# Side-chain replacements in a minibinder against an SGT1-like protein

A tyrosine near the end of the target's sequence offers a broad aromatic ring within a site built from helices. The target is an SGT1-like protein from rosids, possibly a single domain of it, and the binder is a 71-residue miniprotein that meets it with two helices. All structures here are predicted, and every judgement of binding is computed from them rather than measured.

Target sequence: MAVELERKAGVAFIDEDYKLAVELFSKALKIRPNNAELLASRAQANIMLHDYLEAVGDAIKAIQLDPSMAKAYLRKG

Starting binder: SSSSSASSNARKFAFIVEKLKEIREELKEQRKASGGGSEADVEEEKTMENLDEFERLLQEVEDDDEEEEDQ

Backbone model:
Amino acid sequence: MAVELERKAGVAFIDEDYKLAVELFSKALKIRPNNAELLASRAQANIMLHDYLEAVGDAIKAIQLDPSMAKAYLRKG
Amino acid sequence: SSSSSASSNARKFAFIVEKLKEIREELKEQRKASGGGSEADVEEEKTMENLDEFERLLQEVEDDDEEEEDQ
Repeated sequence: MAVELERKAGVAFIDEDYKLAVELFSKALKIRPNNAELLASRAQANIMLHDYLEAVGDAIKAIQLDPSMAKAYLRKG
Repeated sequence: SSSSSASSNARKFAFIVEKLKEIREELKEQRKASGGGSEADVEEEKTMENLDEFERLLQEVEDDDEEEEDQ
């Protein structure tokens, strides 16, 4: 269920259907609320929709759950 | 080939950070220009507060990741 939702959200994101992507990522997060990758993906989609308050909230949660994502960015891997 | 997912997450996060920093600067300029304090500014202020917290979290991660001078 969550894996299927994540796949569909990824396809929607690639198709530039960011509203659908956000909805599907949100459903996946209801099943897996502690998934930093899903949160980061939804934040990215929210930025594309200009929903910045939602995007920053998702980004904060992603860092809190998995700081290694921020560390990878800071290290310039 | 599947190992690229960690690199993809780093790129995704870099996009998010850069965009949020740009938005924070834009809101600061708007806040100075408009004077602030209205109902419309309440949503903007919440966004600014969350952006400040986001930057604080990034600083904590940066401090933890980089070796600080502890002479």

The tyrosine is target Y73, against which binder F13, A14 and V17 of helix 1 initially rest. Helix 2 runs past target V56, I60 and I63 toward K71 and R75. Each candidate carries several replacements and is compared with the template, the best design so far. Residues belong to the binder unless marked as the target's.

## F15->L, I23->L, L57->F and D65->L

This candidate is a poorer predicted binder. In helix 1, L15 gives up the phenylalanine's contacts with target I47 and M48, while L23 stays against target Y52. In helix 2, the bulkier F57 finds no new partners, and uncharged L65 forfeits the salt bridge to target R75. The reduced contact at 15 or 65 may contribute.

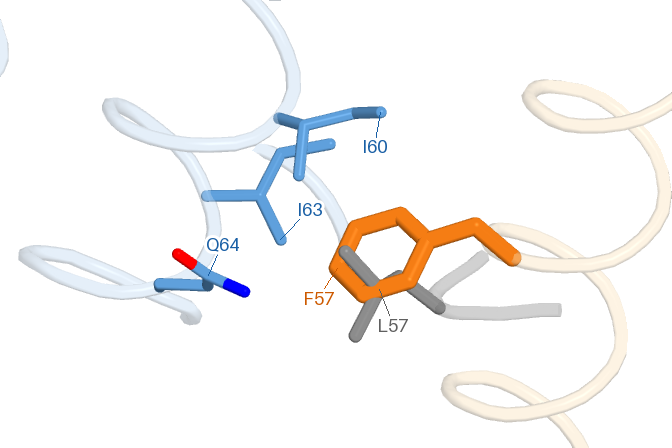
L57->F beside target I60, I63 and Q64, with the old side chain gray, the new one orange and target residues blue. Each close-up shows one of several predicted models, with close polar atoms joined by dashes; only those that persist from model to model count as bonds in the text.

## I16->S, L20->V, L51->F and D64->A

Computed binding goes down sharply, and the binder cannot be placed reliably. In the template, I16 lies against target A40, Q44 and I47, L20 and L51 both touch target V56, and D64 pairs with target K71. Shrinking two hydrophobic side chains, enlarging another and removing a charge could each be costly.

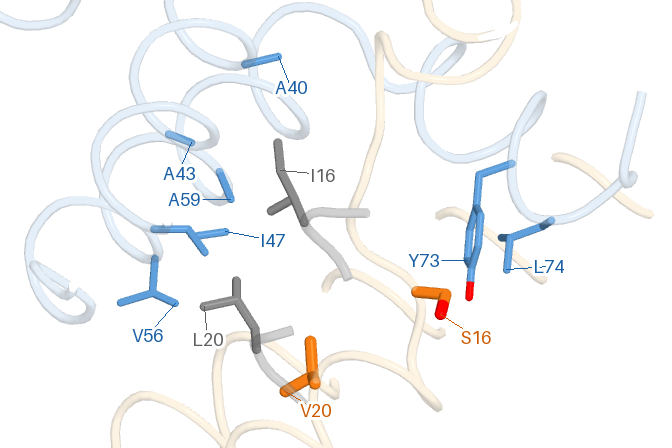
I16->S and L20->V, laid onto the template's pose, near target A40, I47 and V56.

## K12->I, L51->Q, E53->L and E62->L

The result is a large predicted loss, again without a trustworthy pose. Isoleucine cannot make the hydrogen bond from K12 to target S41, and glutamine puts a polar group where L51 meets target V56. The glutamates lie against target I60 and L74, where leucine looks chemically reasonable, but the individual effects cannot be separated.

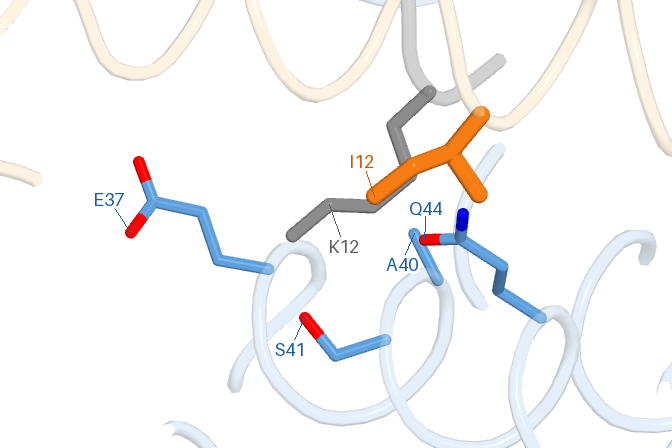
K12->I near target E37, A40, S41 and Q44.

## K12->L, I16->N, L20->F and V61->A

Computed binding is essentially unchanged. L12 loses the hydrogen bond to target S41, while N16 forms one to the backbone of target A40. The ring of F20 extends beyond target V56 to I47, A55 and A59, whereas the small A61 only grazes target A70, K71 and L74. Gains and losses may cancel, and the template stays.

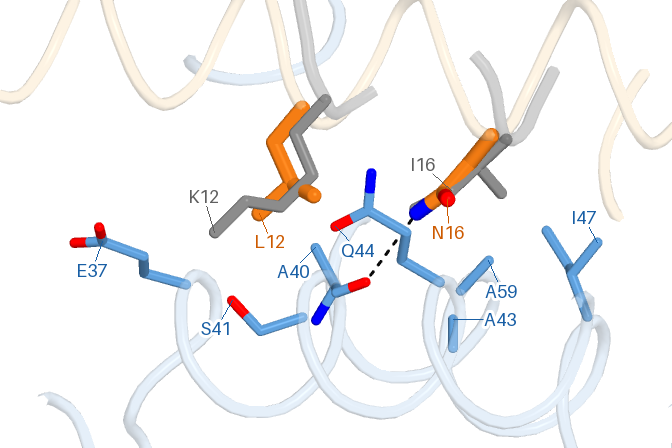
I16->N and K12->L near target A40, S41, Q44 and I47.

## F15->W, I16->L, K19->N and E53->R

Predicted binding holds level. W15 covers the same target residues as phenylalanine, Q44, I47 and M48, and L16 trades target I47 for A43. N19 still touches target I47, and R53 still touches target I60 despite the reversed charge. Such similar contacts suggest some latitude at these positions.

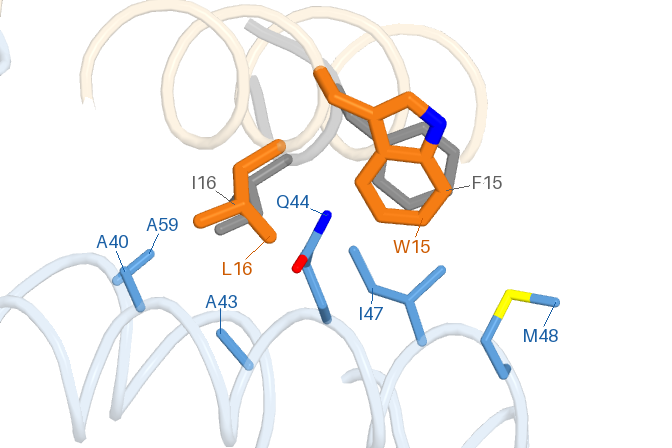
I16->L and F15->W near target A43, Q44, I47 and M48.

## K19->L, E53->R, L57->V and E62->S

This combination is a poorer predicted binder. L19 and R53 keep their partners, but the shorter V57 retains target I63 while losing I60 and Q64, and S62 scarcely reaches target L74. Since R53 also appears in the preceding, neutral candidate, the shortened side chains of helix 2 are likelier causes.

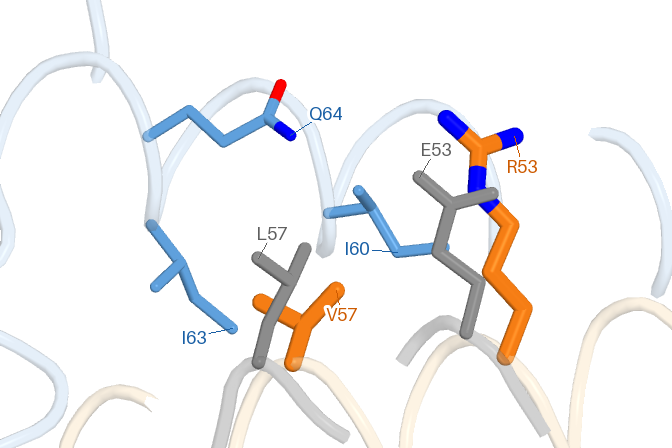
L57->V and E53->R beside target I60, I63 and Q64.

## K12->L, L20->F, K46->E and D65->V

These replacements give a predicted gain and form the new template. L12 rests on target A40 and Q44, and F20 again spreads across the hydrophobic patch of target I47, A55, V56 and A59. E46 makes firmer contact with target L53. V65 keeps target K71 but loses the salt bridge to target R75, which E68 now supplies. L12 and F20 appeared earlier without a net gain, so their companions probably matter too.

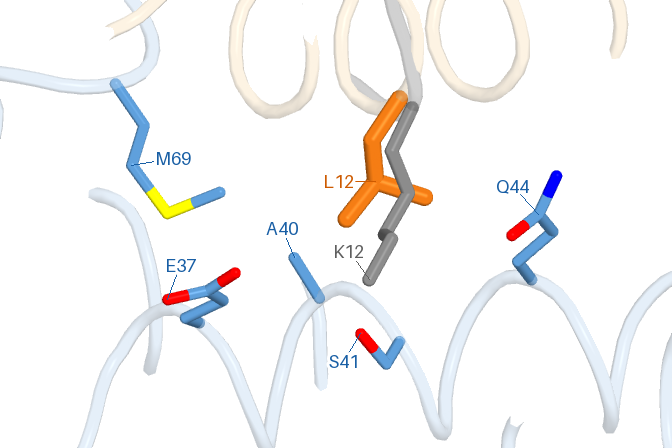
K12->L near target A40, S41, Q44 and M69.

## L12->N, E46->L, N50->I and V65->Y

Computed binding goes down. I50 adds hydrophobic contact with target L53 and I60, but N12 loses target A40 and L46 draws away from target L53. Y65 shifts from target K71 to R75, and the E68 salt bridge to that arginine disappears. These losses plausibly outweigh the wider contact at 50.

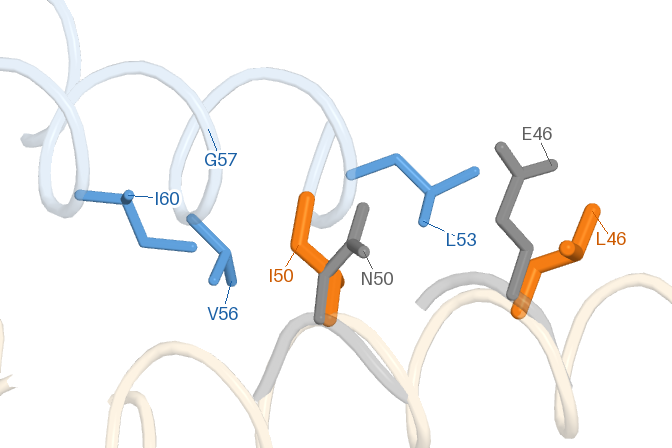
N50->I and E46->L near target L53, V56 and I60.

## F13->M, A14->E, F15->T and T47->F

The prediction shows no appreciable change. In helix 1, M13 keeps target I63, M69 and Y73 but not A70, E14 adds a salt bridge to target K76, and T15 retreats from target I47. In helix 2, F47 covers target Y52, L53 and V56. The new contacts bring no net benefit, so nothing is carried forward.

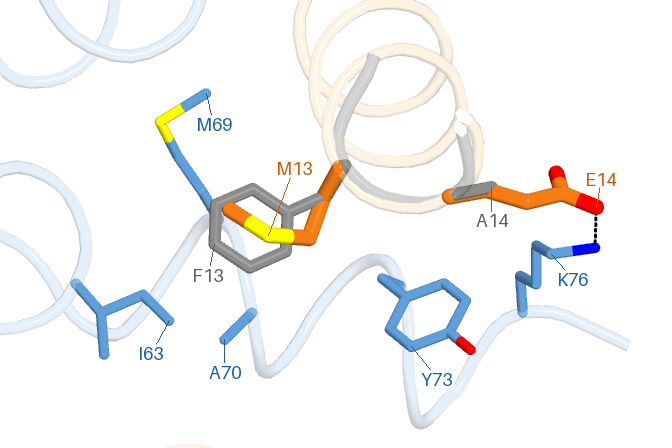
F13->M and A14->E near target I63, M69, Y73 and K76.

## A14->V, F20->M and L58->P

This candidate is a much poorer predicted binder, with no dependable pose. Position 14 faces target Y73, and methionine removes the ring that covers the patch around target V56. Proline, which lacks a backbone amide hydrogen, may distort helix 2 where L58 meets target I63 and L74. It is a natural suspect, though not tested alone.

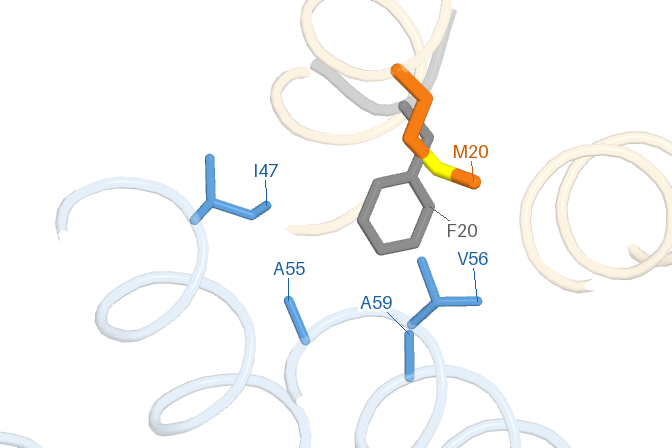
F20->M, laid onto the template's pose, near target I47, A55, V56 and A59.

## S5->P, E26->W and E62->R

Computed binding goes up, and this candidate becomes the template. Neither P5 nor W26, both in helix 1, touches the target consistently, and R62 lies against target L74 as the glutamate did. Elsewhere, A10 gains target K76 and F54 loses target I63. These contacts do not explain the improvement.

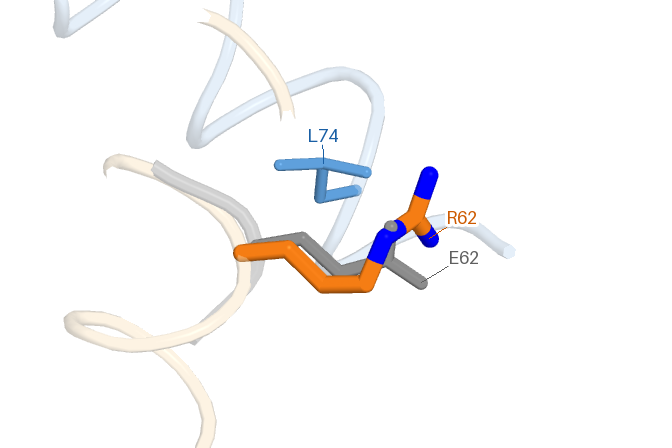
E62->R beside target L74.

## N9->G, T47->I, L58->V and V61->A

Predicted binding stays about where it is. G9 loses the hydrogen bond to target E37, and I47 keeps the threonine's partners, target Y52 and L53. The smaller V58 and A61 loosen their hold around target I63 and L74. New contacts, including L57 with target I60, may compensate.

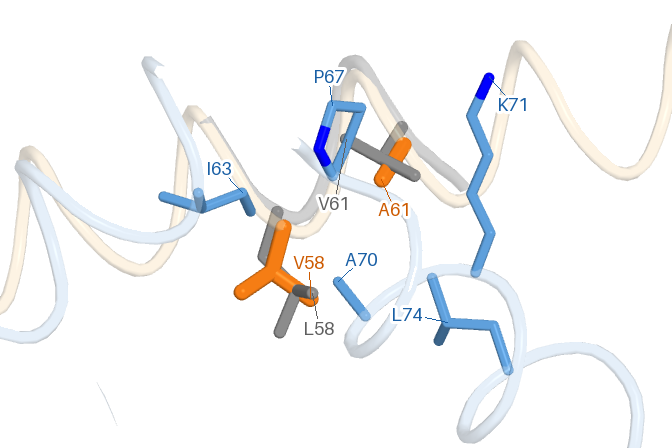
V61->A and L58->V near target I63, A70, K71 and L74.

## E46->A, T47->E and N50->D

The predicted loss is large. Along helix 2, A46 loses target L53, E47 loses target Y52, and D50 only brushes target V56 and I60. The new carboxylates at 47 and 50 face a largely nonpolar surface, which would offer little in return for the water they must shed.

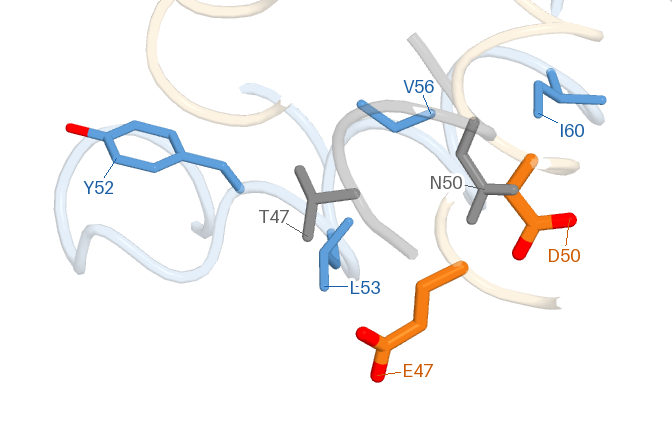
N50->D and T47->E near target Y52, L53, V56 and I60.

## S3->A, F13->M, E43->L and N50->K

This is a better predicted binder, and it takes over as the template. A3, in a loop, has no lasting target contact, and M13 keeps all the phenylalanine's partners. L43 gives target L53 a hydrophobic neighbour in place of an acid, while K50 trades target I60 for L53 and retains V56, presumably using its long carbon chain. F54 regains target I63, and L57 gains target I60. Better coverage of this nonpolar strip may explain the gain.

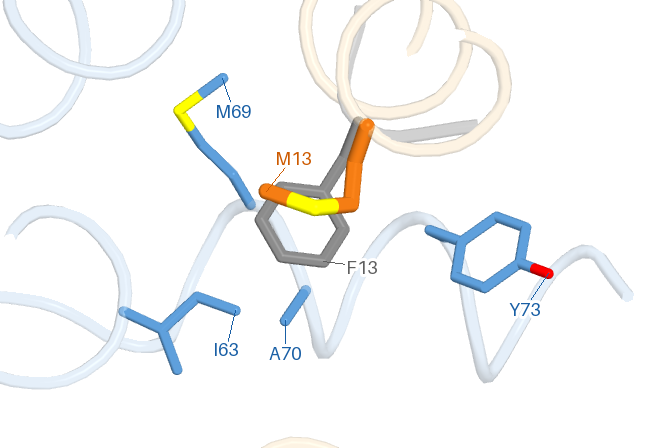
F13->M among target I63, M69, A70 and Y73.

## L43->F, T47->S and L51->K

Computed binding falls steeply. F43 still meets target L53, but S47, lacking threonine's methyl group, loses target Y52, and K51 no longer holds target V56. The distant hydrogen bond from N9 to target E37 also goes. A charge in place of the hydrophobic L51 is a plausible cause.

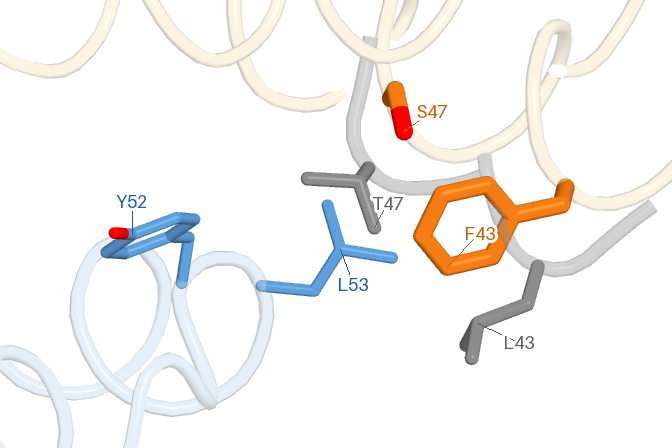
T47->S and L43->F beside target Y52 and L53.

## N9->G, F15->G and T47->I

Predicted binding is comparable to the template's. The glycines give up contact with target E37, Q44 and I47, while binder I47 adds target L53 alongside Y52. Unless that addition offsets them, the side chains at 9 and 15 appear dispensable, in keeping with the neutral candidates containing G9 or T15.

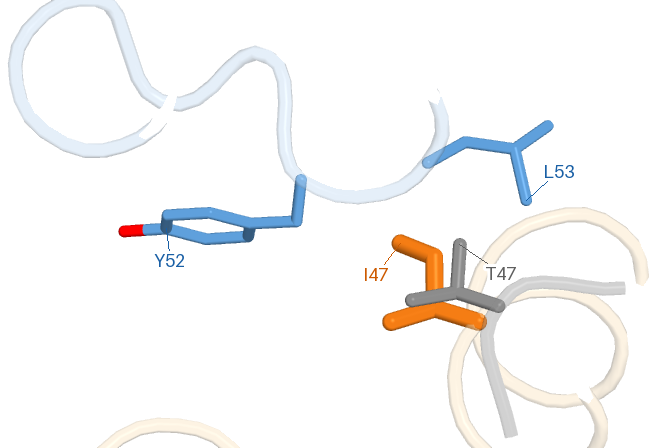
T47->I beside target Y52 and L53.

## L51->V, V61->A, R62->L and E69->Y

These replacements make a far poorer predicted binder. V51 and L62 keep target V56 and L74 respectively, A61 pulls back from target P67 through L74, and Y69 loses a glancing contact with target R75. F20 also loses target A59. Because A61 occurs in neutral candidates, suspicion falls more on the other replacements, although their contacts explain little.

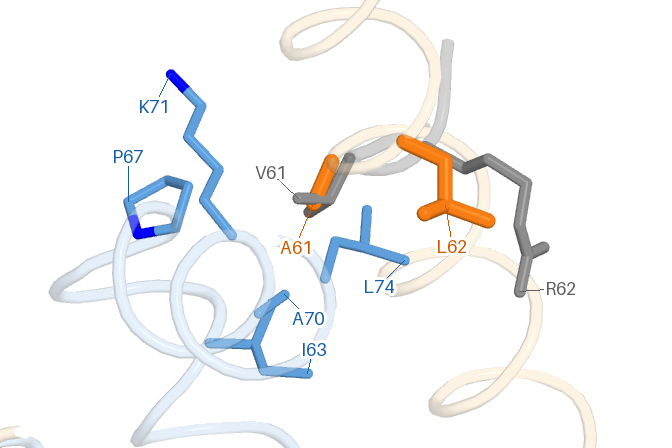
V61->A and R62->L near target P67, A70, K71 and L74.

## N9->I, F20->V, L51->F and L58->F

A large predicted loss follows. I9 exchanges the hydrogen bond to target E37 for contact with target A40, F51 stays on target V56, and F58 adds target Y73. V20, however, makes no sustained target contact. Vacating the patch that F20 covers probably matters, though position 51 changes as well.

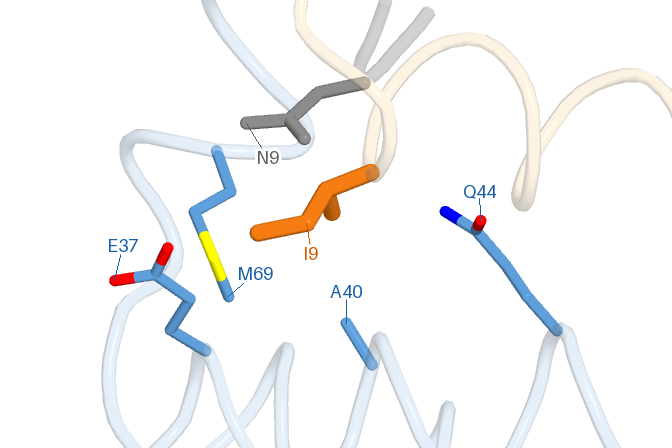
N9->I near target E37, A40 and M69, with the old binder laid onto the new pose.

## A14->P, F15->L, I23->M and F54->L

Computed binding drops substantially. P14 and M23 keep target Y73 and Y52 respectively, and L15 adds target M48. The smaller L54 keeps target I60 and gains V56 but loses A59 and I63. Proline may also strain helix 1, since nearby N9 and A10 lose contacts. Either disturbance could account for the decline.

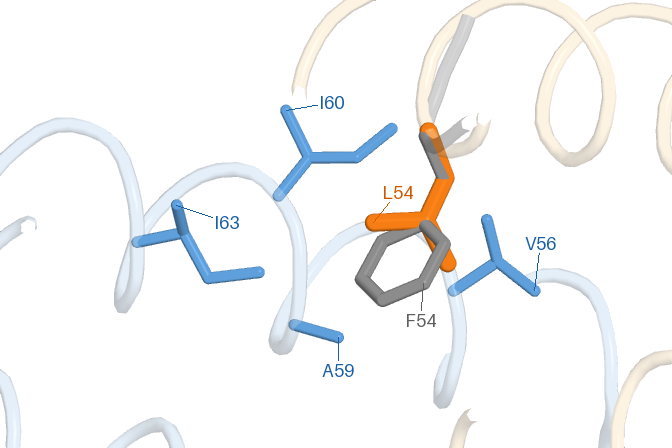
F54->L near target V56, A59, I60 and I63.

## The final design and the target's preferences

The best design is the template formed by S3->A, F13->M, E43->L and N50->K. It inherits K12->L, L20->F, K46->E and D65->V, along with S5->P, E26->W and E62->R. It is a far better predicted binder than the starting design, and its interface is modelled with confidence.

Final binder: SSASPASSNARLMAFIVEKFKEIREWLKEQRKASGGGSEADVLEEETMEKLDEFERLLQEVRDDVEEEEDQ

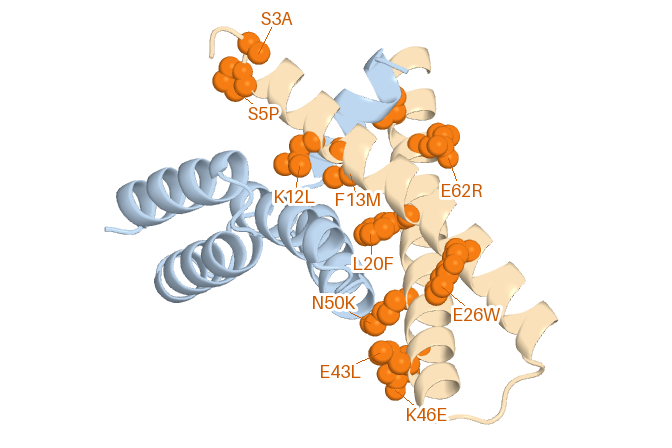
The final complex, with the target pale blue, the binder pale orange and side chains that differ from the start as orange spheres.

The predictions favor hydrophobic coverage of the target surface running from I47 and L53 through V56, A59, I60 and I63 to Y73. On the binder, that means phenylalanine at 20 and 54, leucine at 51 and 57, and methionine or phenylalanine at 13. Every candidate that changes L51 is a much poorer predicted binder, even when the contact with target V56 survives.

Around this core, the predictions favor leucine at 12 and 43, lysine at 50, threonine or isoleucine at 47, arginine at 62, and an acidic residue placed to pair with target K71 and R75, as E68 does. Positions 9 and 15 appear more forgiving. The changes to avoid are smaller side chains at 20, 54 or 57, acids at 47 and 50, and proline within the contacting stretches of either helix. Since replacements are always tested in groups, each of these preferences remains an inference.